The target was the tail fiber assembly protein from Pantoea.

Target sequence: MMEFSRFTSGEPVLANDKSLKQRHGVLFLFDENGNEWYQCQKLFSVNTVKVAYDSNGIIRSVAKDVSMLWPFELSVAEVSLDDKSDLIDSSGCWKYENGKIFKNEDSVFCGSKSDFEAARGELLDSALKNITLLHIKLMLKIPLNKEEDDSLHHWIGYMDTLSAMNSNDYKTLKLPDLPEMNV

Starting minibinder sequence: GDEVRRITISIYDPTADEDDFPDDGDYIDDYSLWYDDSVREEPDNIEDYLKSFVEDFLENNPQYEGVEIIDSEVDDDKIYFIANNGLLIEAYFD

Predicted structure:
């Protein structure tokens, strides 16, 4: 199983490669060990999935045909085909580390549009719970102090932000963390 | 539409004759090269440009030593080059 470190732009060394750049504008990538991307492609197995991942291990590109990848600022590895291989995508929901692929625990939008909607709903429910005492005080006509009033406005702004998100954009959205609140 | 685009070269041996199409049965290999489209003008003659690209590719690969393009045929966005050894070389912008 092949794995290459992070690729960046570099100048070709071989005369034919320099000619390709000069005559046709062909671009070249090199990993941290000086391995050239077009040559690296020849070393991958045809019956594997190739993943390009960033410095945090997040998969940004995936293909069975390695020539479909342009791993600018990404590392590349191959993994065996299995029934999980068709689930791996470039949504930011998948990580690669040491030959293994797993879900990105730092993202609540991994999966589907309905998973995003459920995660947003949980955040909205949590926000409501955090303002429950403030809501009761308002119903009982008990005045809020300055800190309580600022906190309520902050939570309302958070809930407005969540509600305004278009769930059709779920693959590119990040749900904001819950505010810290002291009551 | 991106700044970085791909040219694909696919090599077929048509003596394997399973179908009229270039497919897995005739397929030998493919290669892709990536280039910066933002610094290039569209070529005046797409066939001559792709021919030049394929010729440079053949020269850079020792397994194709002595292989020369003898004919070509355009099919929409693809160009098929016929080599002196009978290989069929498909080239196109992706």
């Amino acid at each position: 199983m092949m794995e290459f470190s992070r690729f960046t732009s570099g100048e070709p060394v071989l005369a034919n490669d320099k000619s390709l750049k000069q005559r046709h504008g062909v671009l070249f990538l090199f990993d941290e060990n000086g391995n050239e991307w077009y040559q690296c492609q020849k070393l991958f197995s045809v019956n594997t999935v190739k993943v390009a991942y960033d410095s945090n291990g997040i998969i940004r590109s995936v293909a069975k045909d390695v020539s479909m990848l342009w791993p600018f600022e990404l590392s590349v590895a191959e993994v065996s085909l299995d029934d999980k291989s068709d689930l791996i995508d470039s949504s930011g929901c998948w990580k690669y580390e040491n030959g293994k692929i797993f879900k990105n625990e730092d993202s609540v939008f991994c999966g589907s549009k309905s998973d995003f909607e459920a995660a947003r709903g949980e955040l909205l429910d949590s926000a409501l719970k955090n303002i429950t005492l403030l809501h009761i005080k308002l119903m009982l006509k008990i005045p809020l102090n300055k800190e309580e009033d600022d906190s309520l406005h902050h939570w309302i702004g958070y809930m407005d932000t969540l509600s305004a998100m278009n769930s059709n954009d779920y693959k590119t959205l990040k749900l904001p963390d819950l505010p810290e609140m002291n009551v | 539409g991106d700044e970085v685009r791909r040219i694909t070269i696919s090599i077929y041996d048509p003596t394997a004759d399973e179908d009229d199409f270039p497919d897995d049965g005739d397929y030998i290999d493919d290669y892709s090269l990536w280039y910066d489209d933002s610094v290039r003008e569209e070529p005046d003659n797409i066939e001559d440009y792709l021919k030049s690209f394929v010729e440079d590719f053949l020269e850079n690969n020792p397994q194709y030593e002595g292989v020369e393009i003898i004919d070509s045929e355009v099919d929409d966005d693809k160009i098929y080059f016929i080599a002196n050894n009978g290989l069929l070389i498909e080239a196109y912008f992706d």

All structures and binding outcomes described here were computed, not measured.

## Step 1: Positions 34 and 53

Against the starting design, W34→P/F53→L was predicted to leave a far poorer binder. Binder W34, in strand 2, had paired its backbone with target L27 and nestled against target Y38, M68, L69 and W70, while F53, in binder helix 1, had covered target H24 and V26. The variant could not be placed reliably and was discarded. Proline lacks both a large ring and a backbone NH, so it probably suited this strand poorly.

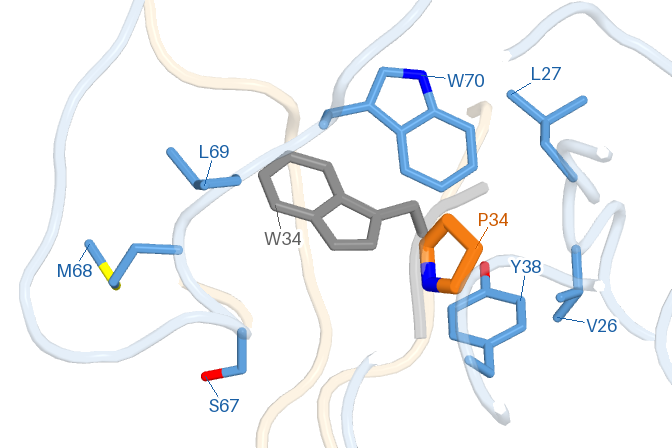
W34→P overlaid on the earlier pose, with the old side chain gray, the new one orange, and target residues including L27, Y38 and W70 blue. The close-ups each come from a single predicted structure, whose polar contacts are dashed; the description keeps to bonds found in a majority of the models.

## Step 2: Positions 27 and 34

The Y27→H/W34→M variant's predicted affinity was lower, so the start remained the working design. Binder M34 kept the backbone hydrogen bonds to target L27 and Y38 but packed only against target W70, and binder L33 lost target L20. Binder loop position 27 made no lasting contact either way, making the missing tryptophan the likelier cause.

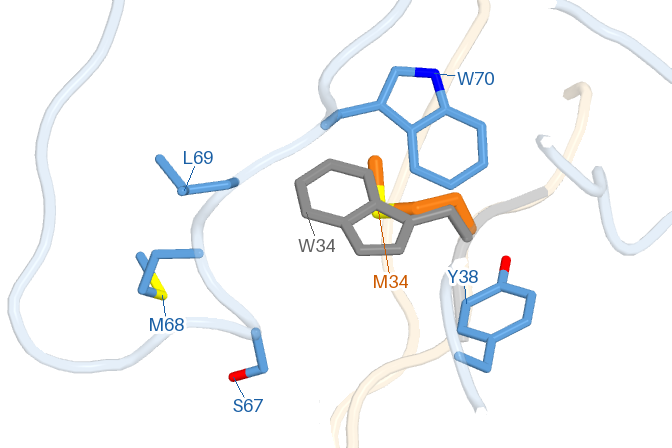
W34→M beside target Y38, M68, L69 and W70.

## Step 3: Positions 33 and 60

In a word, the prediction for L33→F/N60→F was better. In binder helix 1, F60 traded a hydrogen bond to target N16 for broader packing across N16, S19 and L20. In binder strand 2, F33 retained target L20 and V26 but lost Y38. Added nonpolar coverage may have helped, although neither mutation was tested alone. This became the working design.

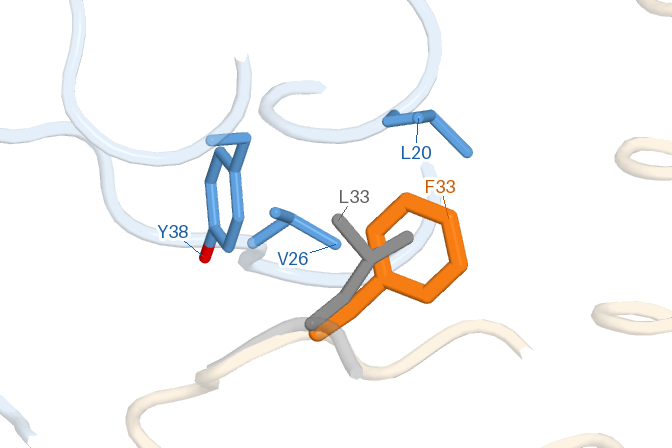
L33→F beside target L20, V26 and Y38.

## Step 4: Positions 34 and 35

After W34→P/Y35→F, the modelled interface was far less stable, and both mutations were dropped. Binder P34 still made a backbone hydrogen bond with target L27 and touched W70, but lost Y38. Binder V4 and R6, in strand 1, also gave up contacts. Binder F35 settled against target G25, which the tyrosine had only grazed, but this apparently could not compensate.

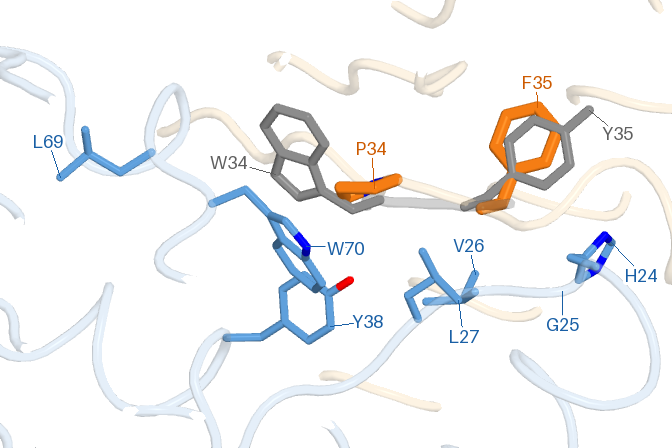
W34→P/Y35→F beside target G25, L27, Y38 and W70.

## Step 5: Positions 4 and 49

The V4→I/Y49→L variant was predicted to bind about as strongly as the working design, which was retained. Binder I4 kept target L27 but lost W70. In binder helix 1, L49 lacked the tyrosine's hydrogen bond to the backbone of target H24. New packing of binder D56 against target R23 and H24 may have offset these losses.

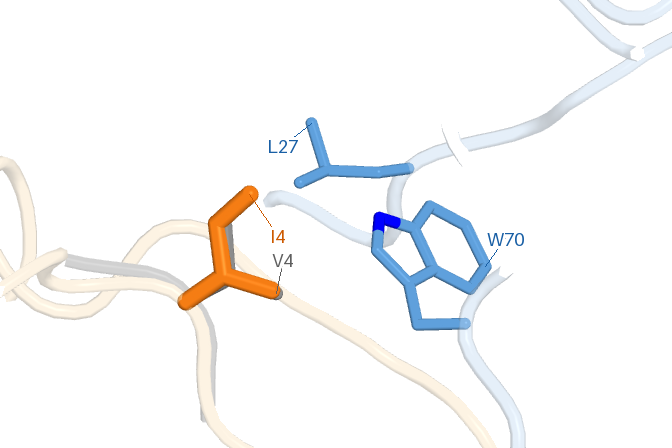
V4→I beside target L27 and W70.

## Step 6: Positions 32, 34, 43 and 83

Against the working design, S32→A/W34→P/P43→S/A83→L was predicted to give a much poorer binder. No dependable placement emerged, and the variant was set aside. Binder S32 had only brushed target Y38 and S67, and binder P43 and A83 had no persistent contacts. Suspicion again fell on proline at 34, though the other mutations could have disturbed the fold.

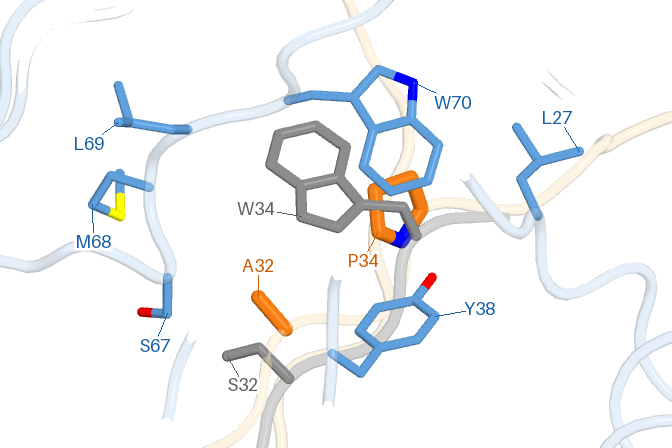
S32→A/W34→P beside target L27, Y38, S67 and W70.

## Step 7: Positions 53 and 60

The F53→L/F60→M variant's computed affinity was higher, and it became the working design. Both helix residues touched less: binder L53 kept target H24 without V26, and binder M60 kept target N16 and L20 without S19. However, binder loop residue R40 gained a hydrogen bond to the backbone of target R23, and binder R40 and Y49 now pressed against target H24. The smaller side chains perhaps let this region settle closer.

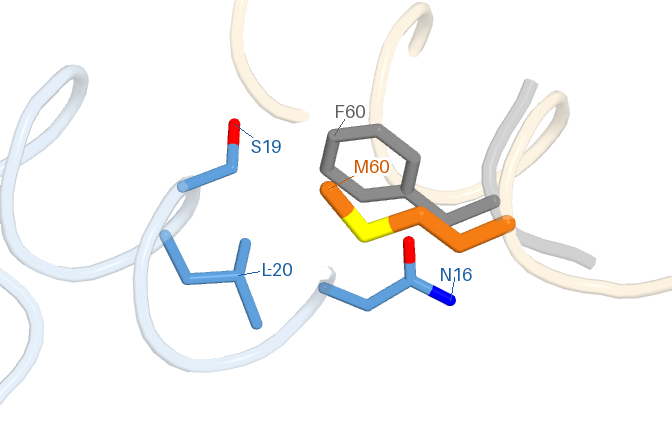
F60→M beside target N16, S19 and L20.

## Step 8: Positions 32, 33, 34 and 40

For S32→L/F33→L/W34→Y/R40→E, the one-word prediction was worse, and none was kept. Binder Y34 preserved the strand pairing and hydrogen-bonded to target S67, but its packing shrank to target W70. Binder L33 exchanged target L20 and V26 for Y38, and binder L32 reached target S67 as binder R6 lost its hydrogen bonds there. The charge reversal at binder position 40 removed its contacts with target R23 and H24. Any of these losses could have contributed.

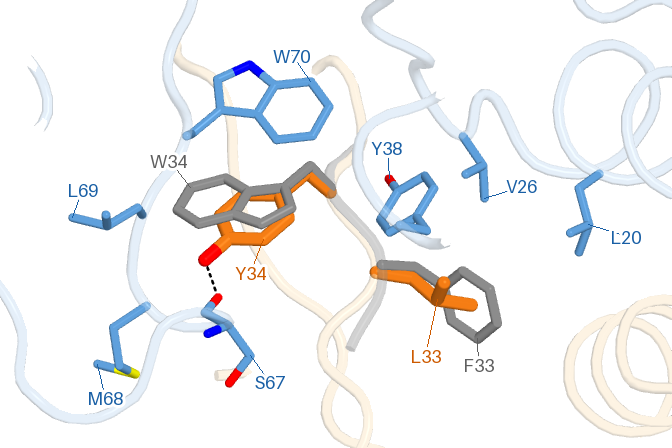
F33→L/W34→Y beside target L20, V26, Y38 and W70.

## Step 9: Positions 34 and 60

The interface after W34→F/M60→F was modelled as about equally stable, so the working design stood. Binder F34 lost target M68 and L69 but kept the backbone hydrogen bonds and, unlike methionine or tyrosine, packed against both Y38 and W70. Binder F60 regained target S19. Phenylalanine thus seemed a tolerable substitute for tryptophan, at least in this pairing.

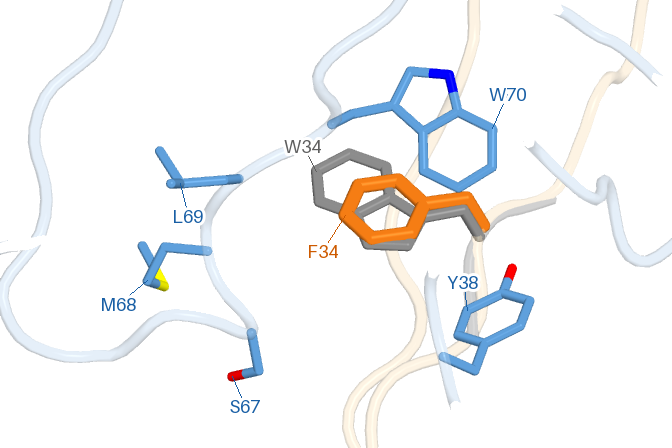
W34→F beside target Y38, M68, L69 and W70.

## Step 10: Positions 4 and 49

The V4→P/Y49→H variant was expected to bind roughly as strongly as the working design and was not adopted. Binder P4 met target L27 and W70 as valine had, suggesting that a small nonpolar group sufficed. Binder H49 lost the hydrogen bond to target H24 and scarcely reached it. New hydrogen bonds, from binder W34 to target S67 and binder D36 to target G25, possibly made up the difference.

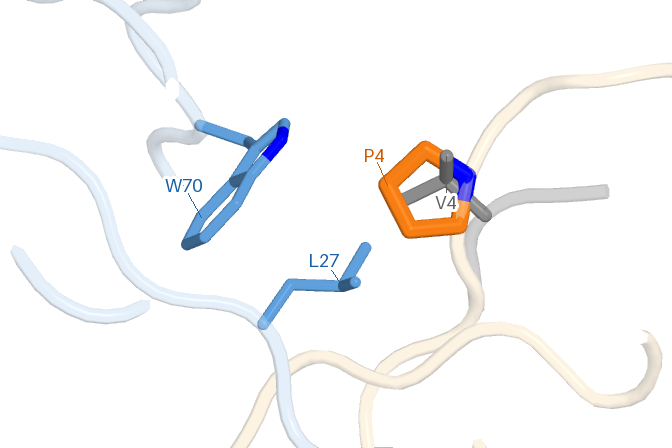
V4→P beside target L27 and W70.

## Step 11: Positions 39 and 60

Relative to the working design, V39→Y/M60→F was predicted to yield a far weaker binder and was rejected. The binder adopted a different pose: its loop residue Y39 met target K42, whereas valine had made no regular contact, and its F60 left target N16 and L20 for V62, A63, K64 and S90. Because F60 had been tolerated before, the bulky tyrosine was the more probable cause.

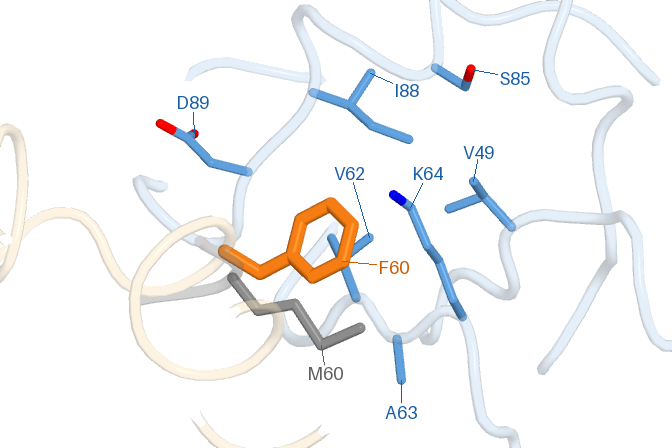
M60→F, with the old binder overlaid on the new pose, beside target V62, A63 and K64.

## Step 12: Positions 33, 49, 60 and 89

The F33→W/Y49→W/M60→F/I89→V variant's predicted affinity exceeded that of the working design, which it replaced. Binder W33 spanned target V26 and Y38, releasing L20, and binder W34 gained a hydrogen bond to the backbone of target S67. Binder W49 rested on target H24 without the former hydrogen bond, and binder F60 kept target N16 and L20. Binder V89, in strand 5, stayed out of contact, and R40 lost its hold. The broader rings may have fitted the surface better, but no mutation could be credited alone.

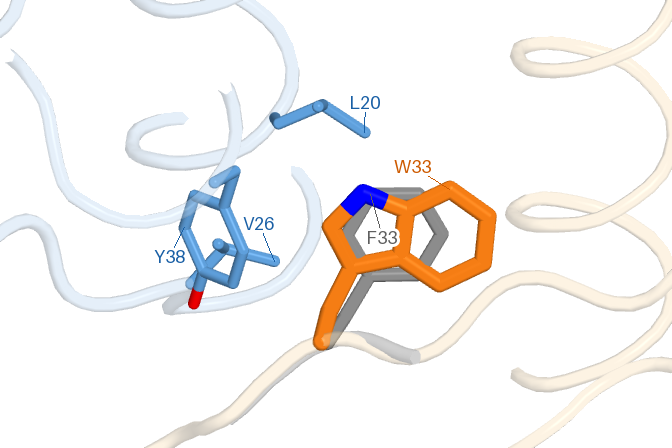
F33→W beside target L20, V26 and Y38.

## Step 13: Positions 4, 34, 49 and 92

Put briefly, the prediction for V4→I/W34→P/W49→Y/Y92→R was far worse. The variant had no trustworthy pose and was abandoned. Binder I4 and Y49 had been tolerated earlier, and binder Y92 had not steadily touched the target. Removing binder W34 from the patch around target Y38 and W70 was again the simplest explanation.

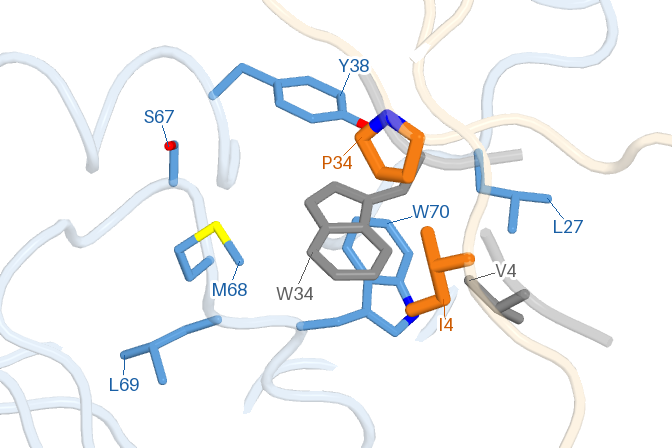
V4→I/W34→P beside target L27, Y38, M68 and W70.

## Step 14: Positions 40 and 53

After R40→P/L53→Q, the computed interface was less stable, and neither mutation was retained. Binder Q53 still touched target H24, but binder W49 no longer did, and binder S52 lost its hydrogen bond to target R23. Binder R40 had only skimmed H24, and P40 made no stable contact. A polar glutamine or a stiffer loop could have unsettled this region, despite new packing by binder Y35.

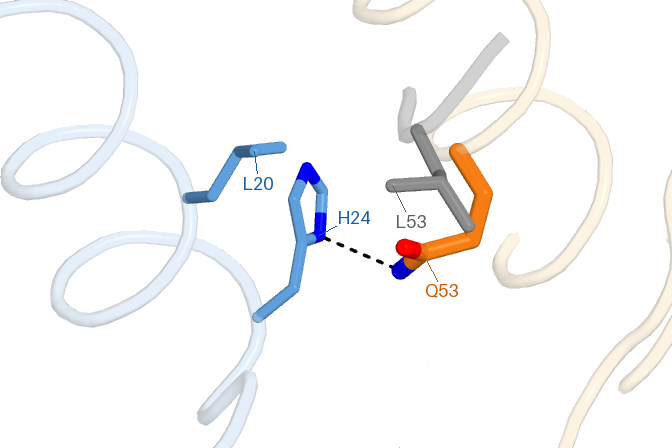
L53→Q beside target L20 and H24.

## Step 15: Positions 35 and 45

The Y35→F/N45→S variant was predicted to bind about as strongly as the working design and was not carried forward. Binder F35, lacking the hydroxyl, lay more firmly against target H24, G25 and V26, while binder loop position 45 remained uninvolved. The extra contact brought no evident advantage.

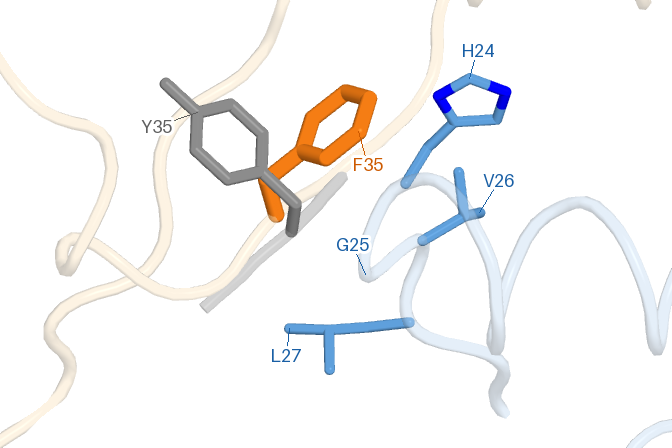
Y35→F beside target H24, G25, V26 and L27.

## The resulting design

The best design came from step 12 and was predicted to bind far better than the start, through a confidently modelled interface. It carried L33→W/Y49→W/F53→L/N60→F/I89→V.

Final sequence: GDEVRRITISIYDPTADEDDFPDDGDYIDDYSWWYDDSVREEPDNIEDWLKSLVEDFLEFNPQYEGVEIIDSEVDDDKIYFIANNGLLVEAYFD

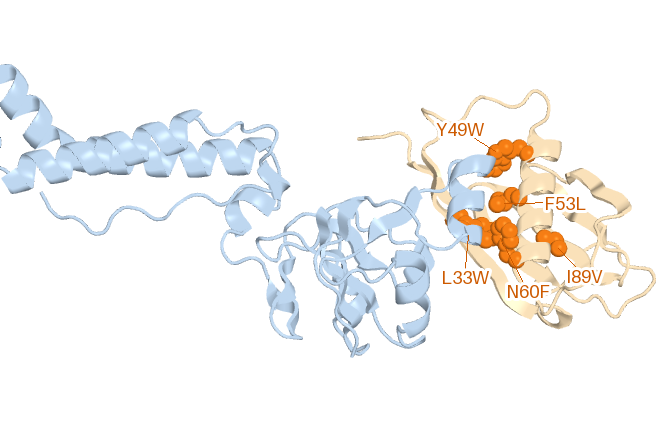
The whole final complex, with the target pale blue, the binder pale orange and side chains that differ from the start as orange spheres.

The predictions favored a binder strand paired with target L27, carrying tryptophan, or possibly phenylalanine, at position 34 against target Y38 and W70. Nearby, the best design placed an aromatic residue at 33 against target V26, a small nonpolar one at 4 against target L27 and W70, and arginine at 6 to hydrogen-bond with target S67.

Along the binder helix, they favored phenylalanine or methionine at 60 over target N16 and L20, and leucine at 53 with an aromatic residue at the more permissive position 49 around target H24. Binder D56, never varied, supplied a salt bridge to target R23. These preferences were inferred from combined mutations. The predictions disfavored variants with methionine or tyrosine at 34, tyrosine at 39, glutamate or proline at 40, glutamine at 53 and, most consistently, proline at 34.